# Single changes in a nanobody directed at a cupin protein

The target was a cupin domain-containing protein from Aliarcobacter butzleri.

Target sequence: MFKNEKIKIEKIVSNGQKSPDNFWYEQEESEYILLLEGFAILQFEDFEVELKKGDCLNIKAFQKHRVKFTSLDEPTIWFAVFY

Starting nanobody, numbered sequentially along the chain: EVQLVESGGGLVQPGGSLRLSCAASGRTDSLSFMGWFRQAPGQEREFVALIRASSGYTDYSDSAKGRFTISRDNAKNTVYLQMNSLKPEDTGVYFCAAQYHHLSAELYWGQGTQVTVSS

Backbone model:
């Protein structure tokens, strides 16, 4: 993990976990993500995004989302920048 | 990994109040949030409230808004749930939960504390 007063950078690993039913997450930071390995589905209030290796997505501050799915067959590895 | 120990559950009359505590130990310095879920008999665990470790930002389920307050004592690594105006439908096991990273979607759980609101 790298962090200073302006940004935080993390590598995150999922091993098939997903958000509890009807649980939505939001945060005050914006977050730019890159999927390095695996597969995931992020659910937003109005749409879903499928992410595969090499896909990028920006999650805006206070944008509600949840992890609907992460791959069961291989680790899902995220690279995240919080700004 | 983080370990969570809840306390403060009990039997209370409708309209009463309880304060739940969750003490965190182990690796606590990189938690994204701590919070509370509850489970009524025969139901799935449902979200109640959370507090973010870095900012103290709080979020509540619709059923908790206006009646429950989550707070944190940083010096003790302890999170509290003040529950007011309790109703029979609030009966259940209350679990403390913690998460290191929201994208991992992995939650760590305490053992739970029973809350019973009897009519």
């Amino acid at each position: 993990m790298f962090k200073n007063e302006k940004i935080k950078i993390e590598k995150i690993v999922s091993n098939g976990q997903k958000s509890p039913d009807n649980f939505w997450y939001e945060q005050e930071e914006s977050e730019y993500i890159l999927l390095l390995e695996g597969f995931a589905i992020l659910q937003f209030e109005d749409f879903e995004v499928e992410l595969k290796k090499g896909d990028c997505l920006n999650i805006k501050a206070f944008q509600k989302h949840r992890v609907k799915f992460t791959s069961l067959d291989e680790p899902t590895i995220w690279f995240a920048v919080f700004y | 990994e983080v370990q969570l120990v809840e306390s403060g559950g009990g039997l209370v009359q409708p309209g009463g109040s309880l304060r739940l505590s969750c003490a965190a130990s182990g690796r606590t310095d990189s938690l994204s949030f701590m919070g509370w879920f509850r489970q009524a008999p025969g139901q799935e665990r449902e979200f109640v409230a959370l507090i973010r470790a870095s900012s103290g930002y709080t979020d509540y389920s619709d059923s908790a808004k206006g009646r429950f307050t989550i707070s944190r004592d940083n010096a003790k690594n302890t999170v509290y749930l003040q529950m007011n105006s309790l109703k029979p439908e609030d009966t259940g096991v209350y679990f403390c939960a913690a998460q290191y990273h929201h994208l991992s979607a992995e939650l760590y759980w305490g053992q739970g504390t029973q809350v019973t609101v009897s009519s």

All structures and shifts in binding described here were computed, not measured.

Trial 1. S32D was predicted to be favorable for binding. Ser32, in the binder's CDR1, had only grazed target Tyr25, whereas Asp32 formed a hydrogen bond with it, probably because a carboxylate reaches farther and suits a phenolic hydroxyl. Binder Tyr57 also gained contact with target Glu28, while binder Arg52 lost a hydrogen bond to the backbone of target Glu26. This variant became the parent sequence.

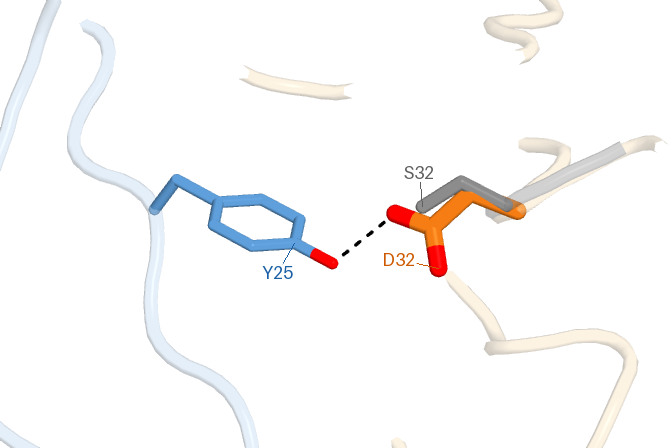
S32D beside target Tyr25, with the old side chain in gray, the new one in orange and the target's residues in blue. Only one of the repeated predictions is pictured each time, with dashes for its possible hydrogen bonds; a bond that most other predictions lack is treated as absent in the text.

Trial 2. For R52N, the computed result was a loss of binding relative to the parent sequence. Arg52 in CDR2 had hydrogen-bonded to target Tyr25 and formed salt bridges with target Glu28 and Glu29. The shorter, neutral asparagine kept only the bond to Tyr25, which suggested that charge pairing mattered here. Binder Asp32 also lost its bond to Tyr25. The change was discarded.

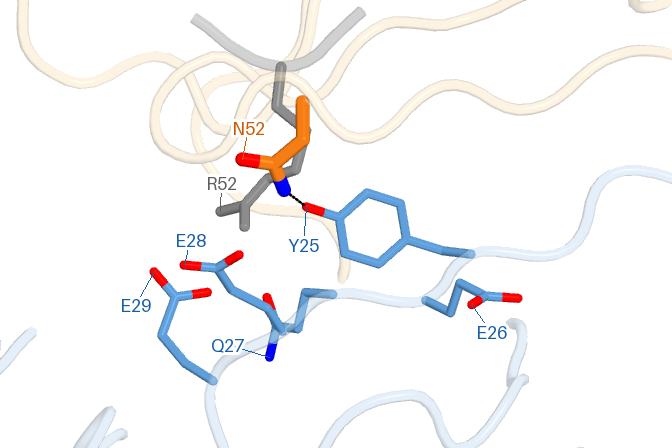
R52N with the target segment from Tyr25 to Glu29.

Trial 3. The H102L variant was modelled as a worse binder than the parent sequence. Leucine preserved the packing of this CDR3 position against target Tyr25 and His65, but could not reproduce the imidazole's hydrogen bonds to target Glu31 and His65. The site appeared to need polar partners as well as bulk, and His102 stayed.

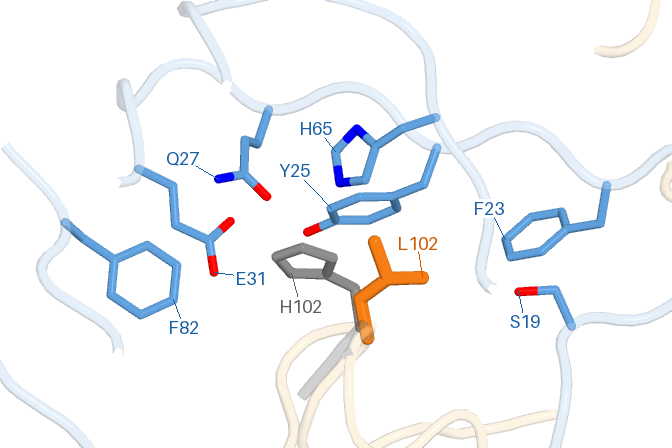
H102L among target residues including Tyr25, Glu31 and His65.

Trial 4. With H101Q in place, the binder was predicted to hold the target more tightly. His101 in CDR3 had hydrogen-bonded to target Glu10 and rested against target Ile12. Glutamine lay against both and formed a hydrogen bond to the backbone of target Lys11. Its flexible amide was perhaps better able to reach the edge of this strand. The change joined S32D in the parent sequence.

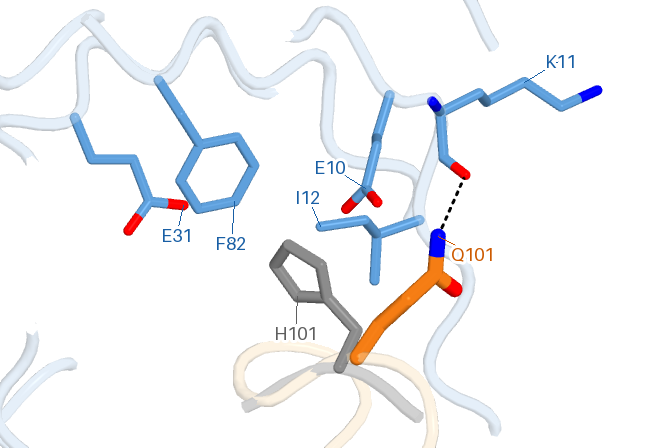
H101Q near target Glu10, Lys11 and Ile12.

Trial 5. L107Y was examined next, and predicted binding was greatly diminished. Leu107 in CDR3 had lain against target Pro20, and tyrosine kept that contact while adding target Phe23. The contacts did not explain the loss, although the larger ring may have crowded a surface already covered by binder Phe37 and its neighbors. Leucine was retained.

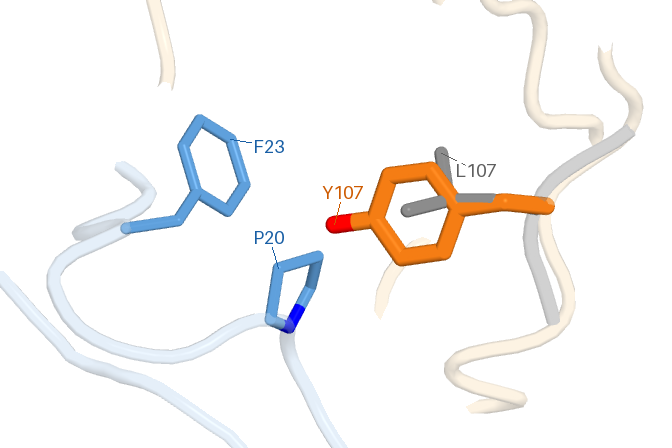
L107Y beside target Pro20 and Phe23.

Trial 6. Following R52Q, the binder was expected to bind far more weakly. Glutamine touched target Gln27 but made neither the salt bridges to target Glu28 and Glu29 nor the hydrogen bond to target Tyr25. Binder Asp32 and Ser55 also lost their hydrogen bonds to the target, and new contacts between binder Gln99 and Tyr25 evidently did not compensate. The parent sequence stood.

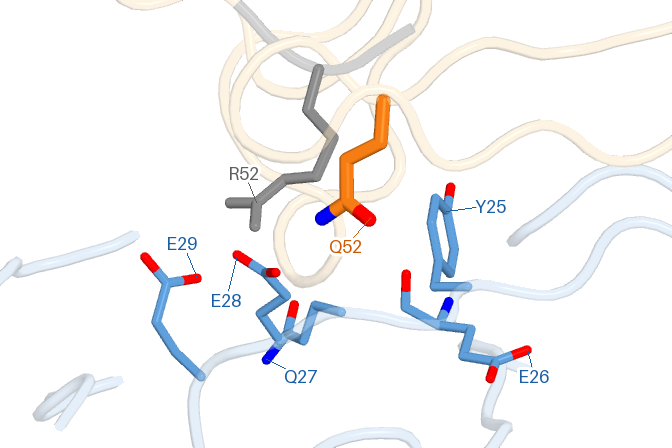
R52Q with target residues Tyr25 through Glu29.

Trial 7. R52N, now made in the parent sequence carrying Gln101, was strongly unfavorable for predicted binding. Asparagine again kept the hydrogen bond to target Tyr25 and gave up the salt bridges, and binder Ser55 lost its hydrogen bond to target Glu28. Removing a positive charge from near target Lys8 seemed a poor return. The change was rejected.

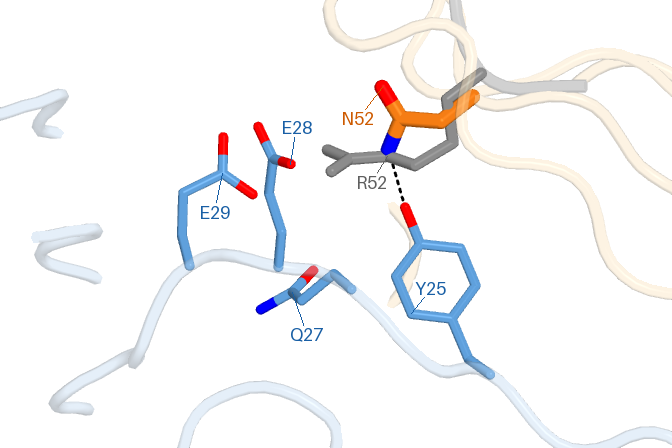
R52N with target Tyr25, Gln27, Glu28 and Glu29.

Trial 8. For L103A, the result was a large loss of computed binding. Leu103 in CDR3 had nestled against target Ile12 and Trp78, with its backbone hydrogen-bonded to target Ser14. The variant could not be placed reliably on the target, so its contacts were unknown. A methyl group would plausibly leave this hydrophobic site underfilled. Leu103 was kept.

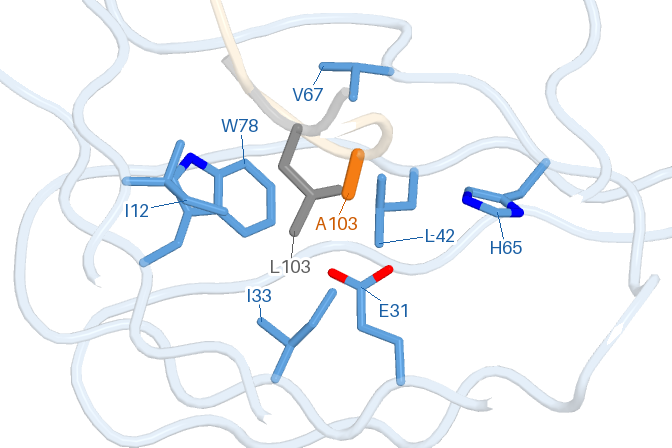
L103A among target residues including Ile12, Leu42 and Trp78.

Trial 9. The D59H variant was predicted to be about as good a binder as the parent sequence. Asp59 in CDR2 had sat near the like charge of target Glu26. Histidine removed that pairing, leaned on Glu26 and hydrogen-bonded to the backbone of target Trp24. The contacts did not reveal why these apparent gains brought no benefit, and the change was not carried forward.

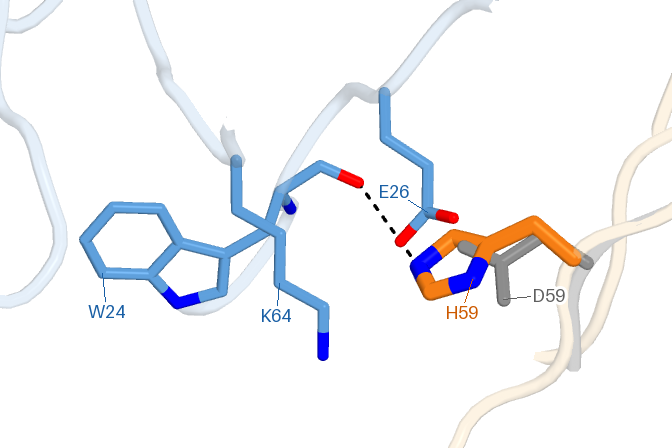
D59H near target Trp24, Glu26 and Lys64.

Trial 10. Once S104D was introduced, the modelled binder held the target much more loosely. The backbone of Ser104 in CDR3 had hydrogen-bonded to target Ser14, whereas aspartate merely touched that residue. Binder Gln101 also lost its bond to the backbone of target Lys11, suggesting that the larger, charged side chain disturbed the loop's alignment along the strand. Serine remained.

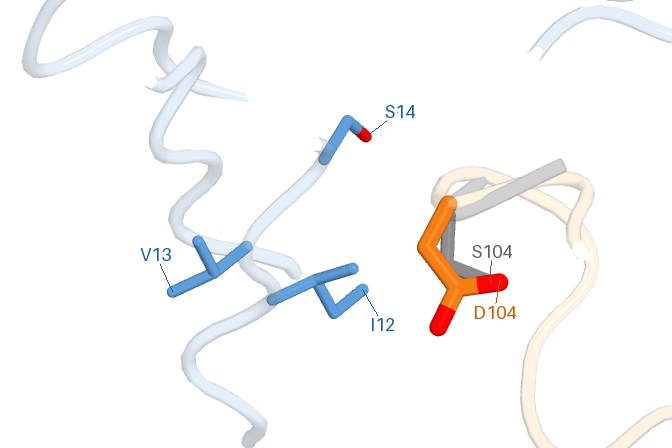
S104D alongside target Ile12, Val13 and Ser14.

Trial 11. When Q101M was examined, predicted binding fell sharply. No dependable model of the complex emerged, so the new contacts could not be read. Methionine is similar in size to glutamine but lacks its amide, and probably could not replace the hydrogen bond to the backbone of target Lys11. Histidine, too, had offered this strand a polar group. Gln101 was retained.

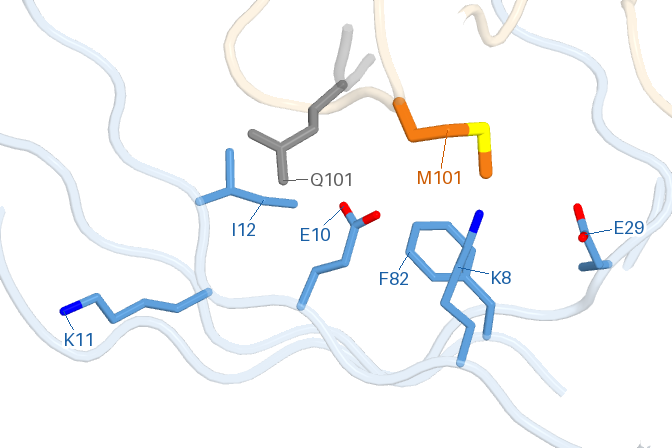
Q101M with target residues including Glu10, Lys11 and Ile12.

Trial 12. Following R52L, the binder was computed to bind much more weakly. Leucine lay against target Tyr25 and Gln27 but offered no hydrogen bond or salt bridge. Polar and nonpolar neutral replacements had now both fared poorly, pointing to arginine's charge and reach toward target Glu28 and Glu29 as the likely requirement. The change was dropped.

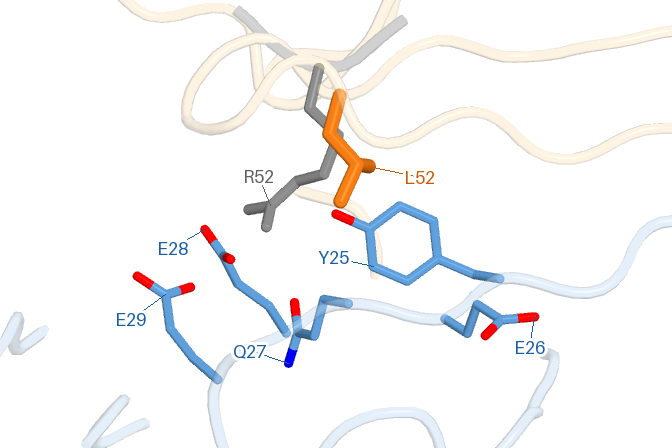
R52L beside the target stretch from Tyr25 to Glu29.

Trial 13. L103Y was predicted to be highly unfavorable for binding. Tyrosine kept leucine's contacts and added others, including hydrogen bonds to target Glu31 and His65. However, binder Asp32, Phe33 and Arg52 all lost their interactions with target Tyr25. The bulky ring may have gained its own contacts at the expense of the surrounding interface. The parent sequence was unchanged.

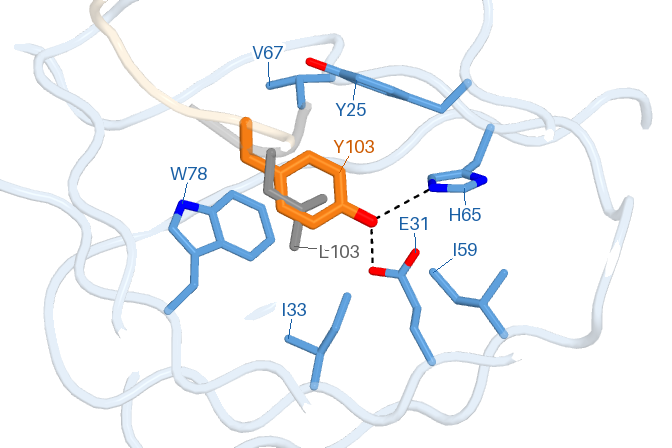
L103Y among target residues including Tyr25, Glu31, His65 and Trp78.

Trial 14. For F33Y, the modelled result was a loss of binding. Phe33 in CDR1 had packed against target Phe23 and Tyr25. Tyrosine gained a hydrogen bond to the backbone of target Glu26 but left Phe23, and binder Asp32 and Arg52 lost their bonds to Tyr25. Satisfying the added hydroxyl may have shifted the ring from a better position. Phe33 stayed.

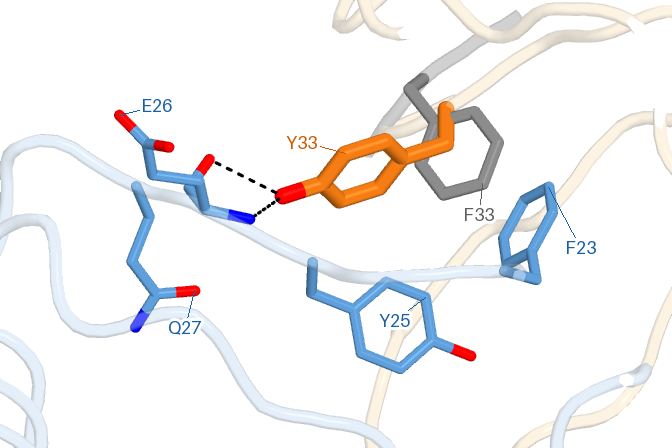
F33Y with target Phe23, Tyr25, Glu26 and Gln27.

Trial 15. The Y57R variant was predicted to be a better binder than the parent sequence. Tyr57 in CDR2 had hydrogen-bonded to target Glu26 and contacted target Glu26, Glu28 and Phe62. Arginine gave up Phe62 but stayed against both glutamates, forming a salt bridge with Glu26 and a hydrogen bond to its backbone. The added positive charge appeared to complement this acidic loop, and the change entered the parent sequence.

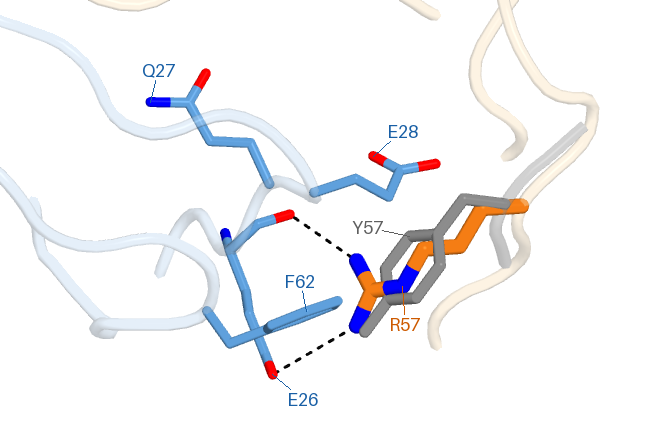
Y57R near target Glu26, Gln27, Glu28 and Phe62.

Trial 16. With S55G in place, the binder was expected to hold the target more loosely. Ser55 in CDR2 had hydrogen-bonded to target Glu28, while glycine made no consistent contact. Binder Arg52 also lost its salt bridge to Glu28, so the serine hydroxyl may have helped to position that carboxylate. Serine was kept.

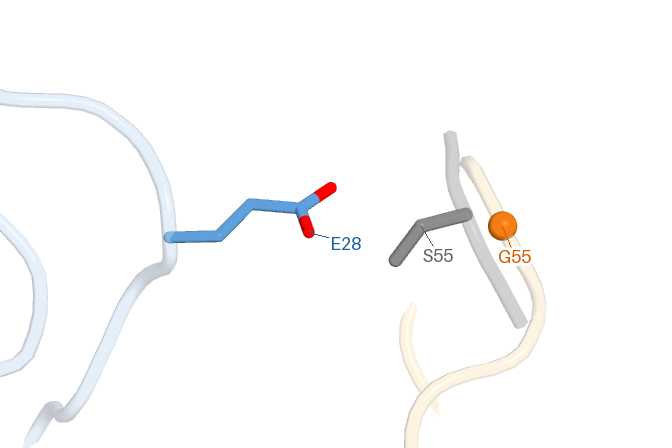
S55G beside target Glu28.

Trial 17. E106L was examined, and it diminished predicted binding. Glutamate and leucine at this CDR3 position both rested on target Gln17, so the local contacts gave no explanation. Elsewhere, target Tyr25 exchanged its interactions with binder Asp32, Phe33 and Arg52 for new ones with binder Gln99 and His102, which may have contributed. The change was set aside.

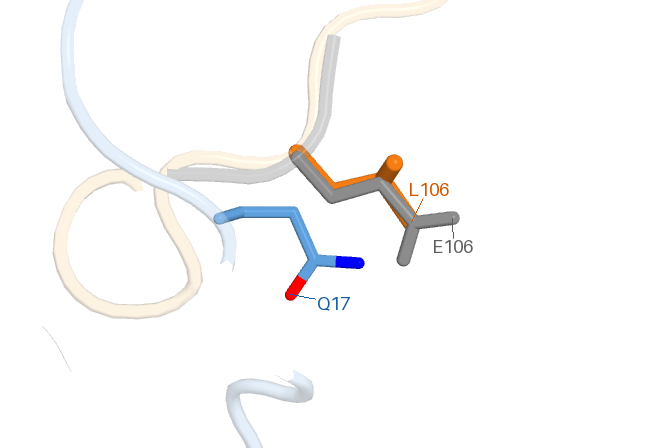
E106L beside target Gln17.

The best design overall carried S32D+Y57R+H101Q. Its interface was modelled with confidence, and it was predicted to bind far better than the starting nanobody.

Final sequence: EVQLVESGGGLVQPGGSLRLSCAASGRTDSLDFMGWFRQAPGQEREFVALIRASSGRTDYSDSAKGRFTISRDNAKNTVYLQMNSLKPEDTGVYFCAAQYQHLSAELYWGQGTQVTVSS

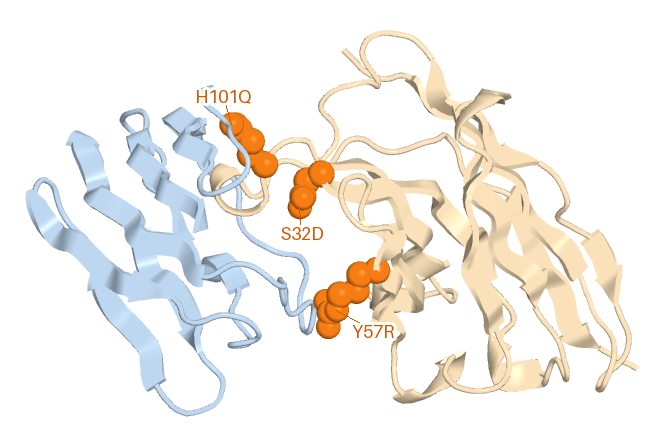
The final complex, with the target in pale blue, the binder in pale orange and the side chains changed by S32D+Y57R+H101Q as orange spheres.

Taken together, the predictions favored positive charge facing the target's acidic loop. Binder Arg52 paired with target Glu28 and Glu29, and binder Arg57 with target Glu26, while the hydroxyl of binder Ser55 appeared to support the arrangement. At the target's aromatic pair, Phe23 and Tyr25, they favored a plain phenyl ring at binder position 33 and a hydrogen-bonding aspartate at position 32. Binder Phe37, Phe47 and Leu50 also covered Phe23 but were never varied.

In CDR3, the predictions favored a polar amide at position 101, a hydrogen-bonding histidine at 102, medium-sized aliphatic side chains at 103 and 107, a small serine at 104, and glutamate over leucine at 106. They argued against neutral replacements for Arg52, nonpolar residues at 101 or 102, aspartate at 104, and either shrinking Leu103 or enlarging Leu103 or Leu107 to tyrosine. Added contacts alone were a poor guide to predicted binding, especially when they displaced the binder's existing interactions with target Tyr25.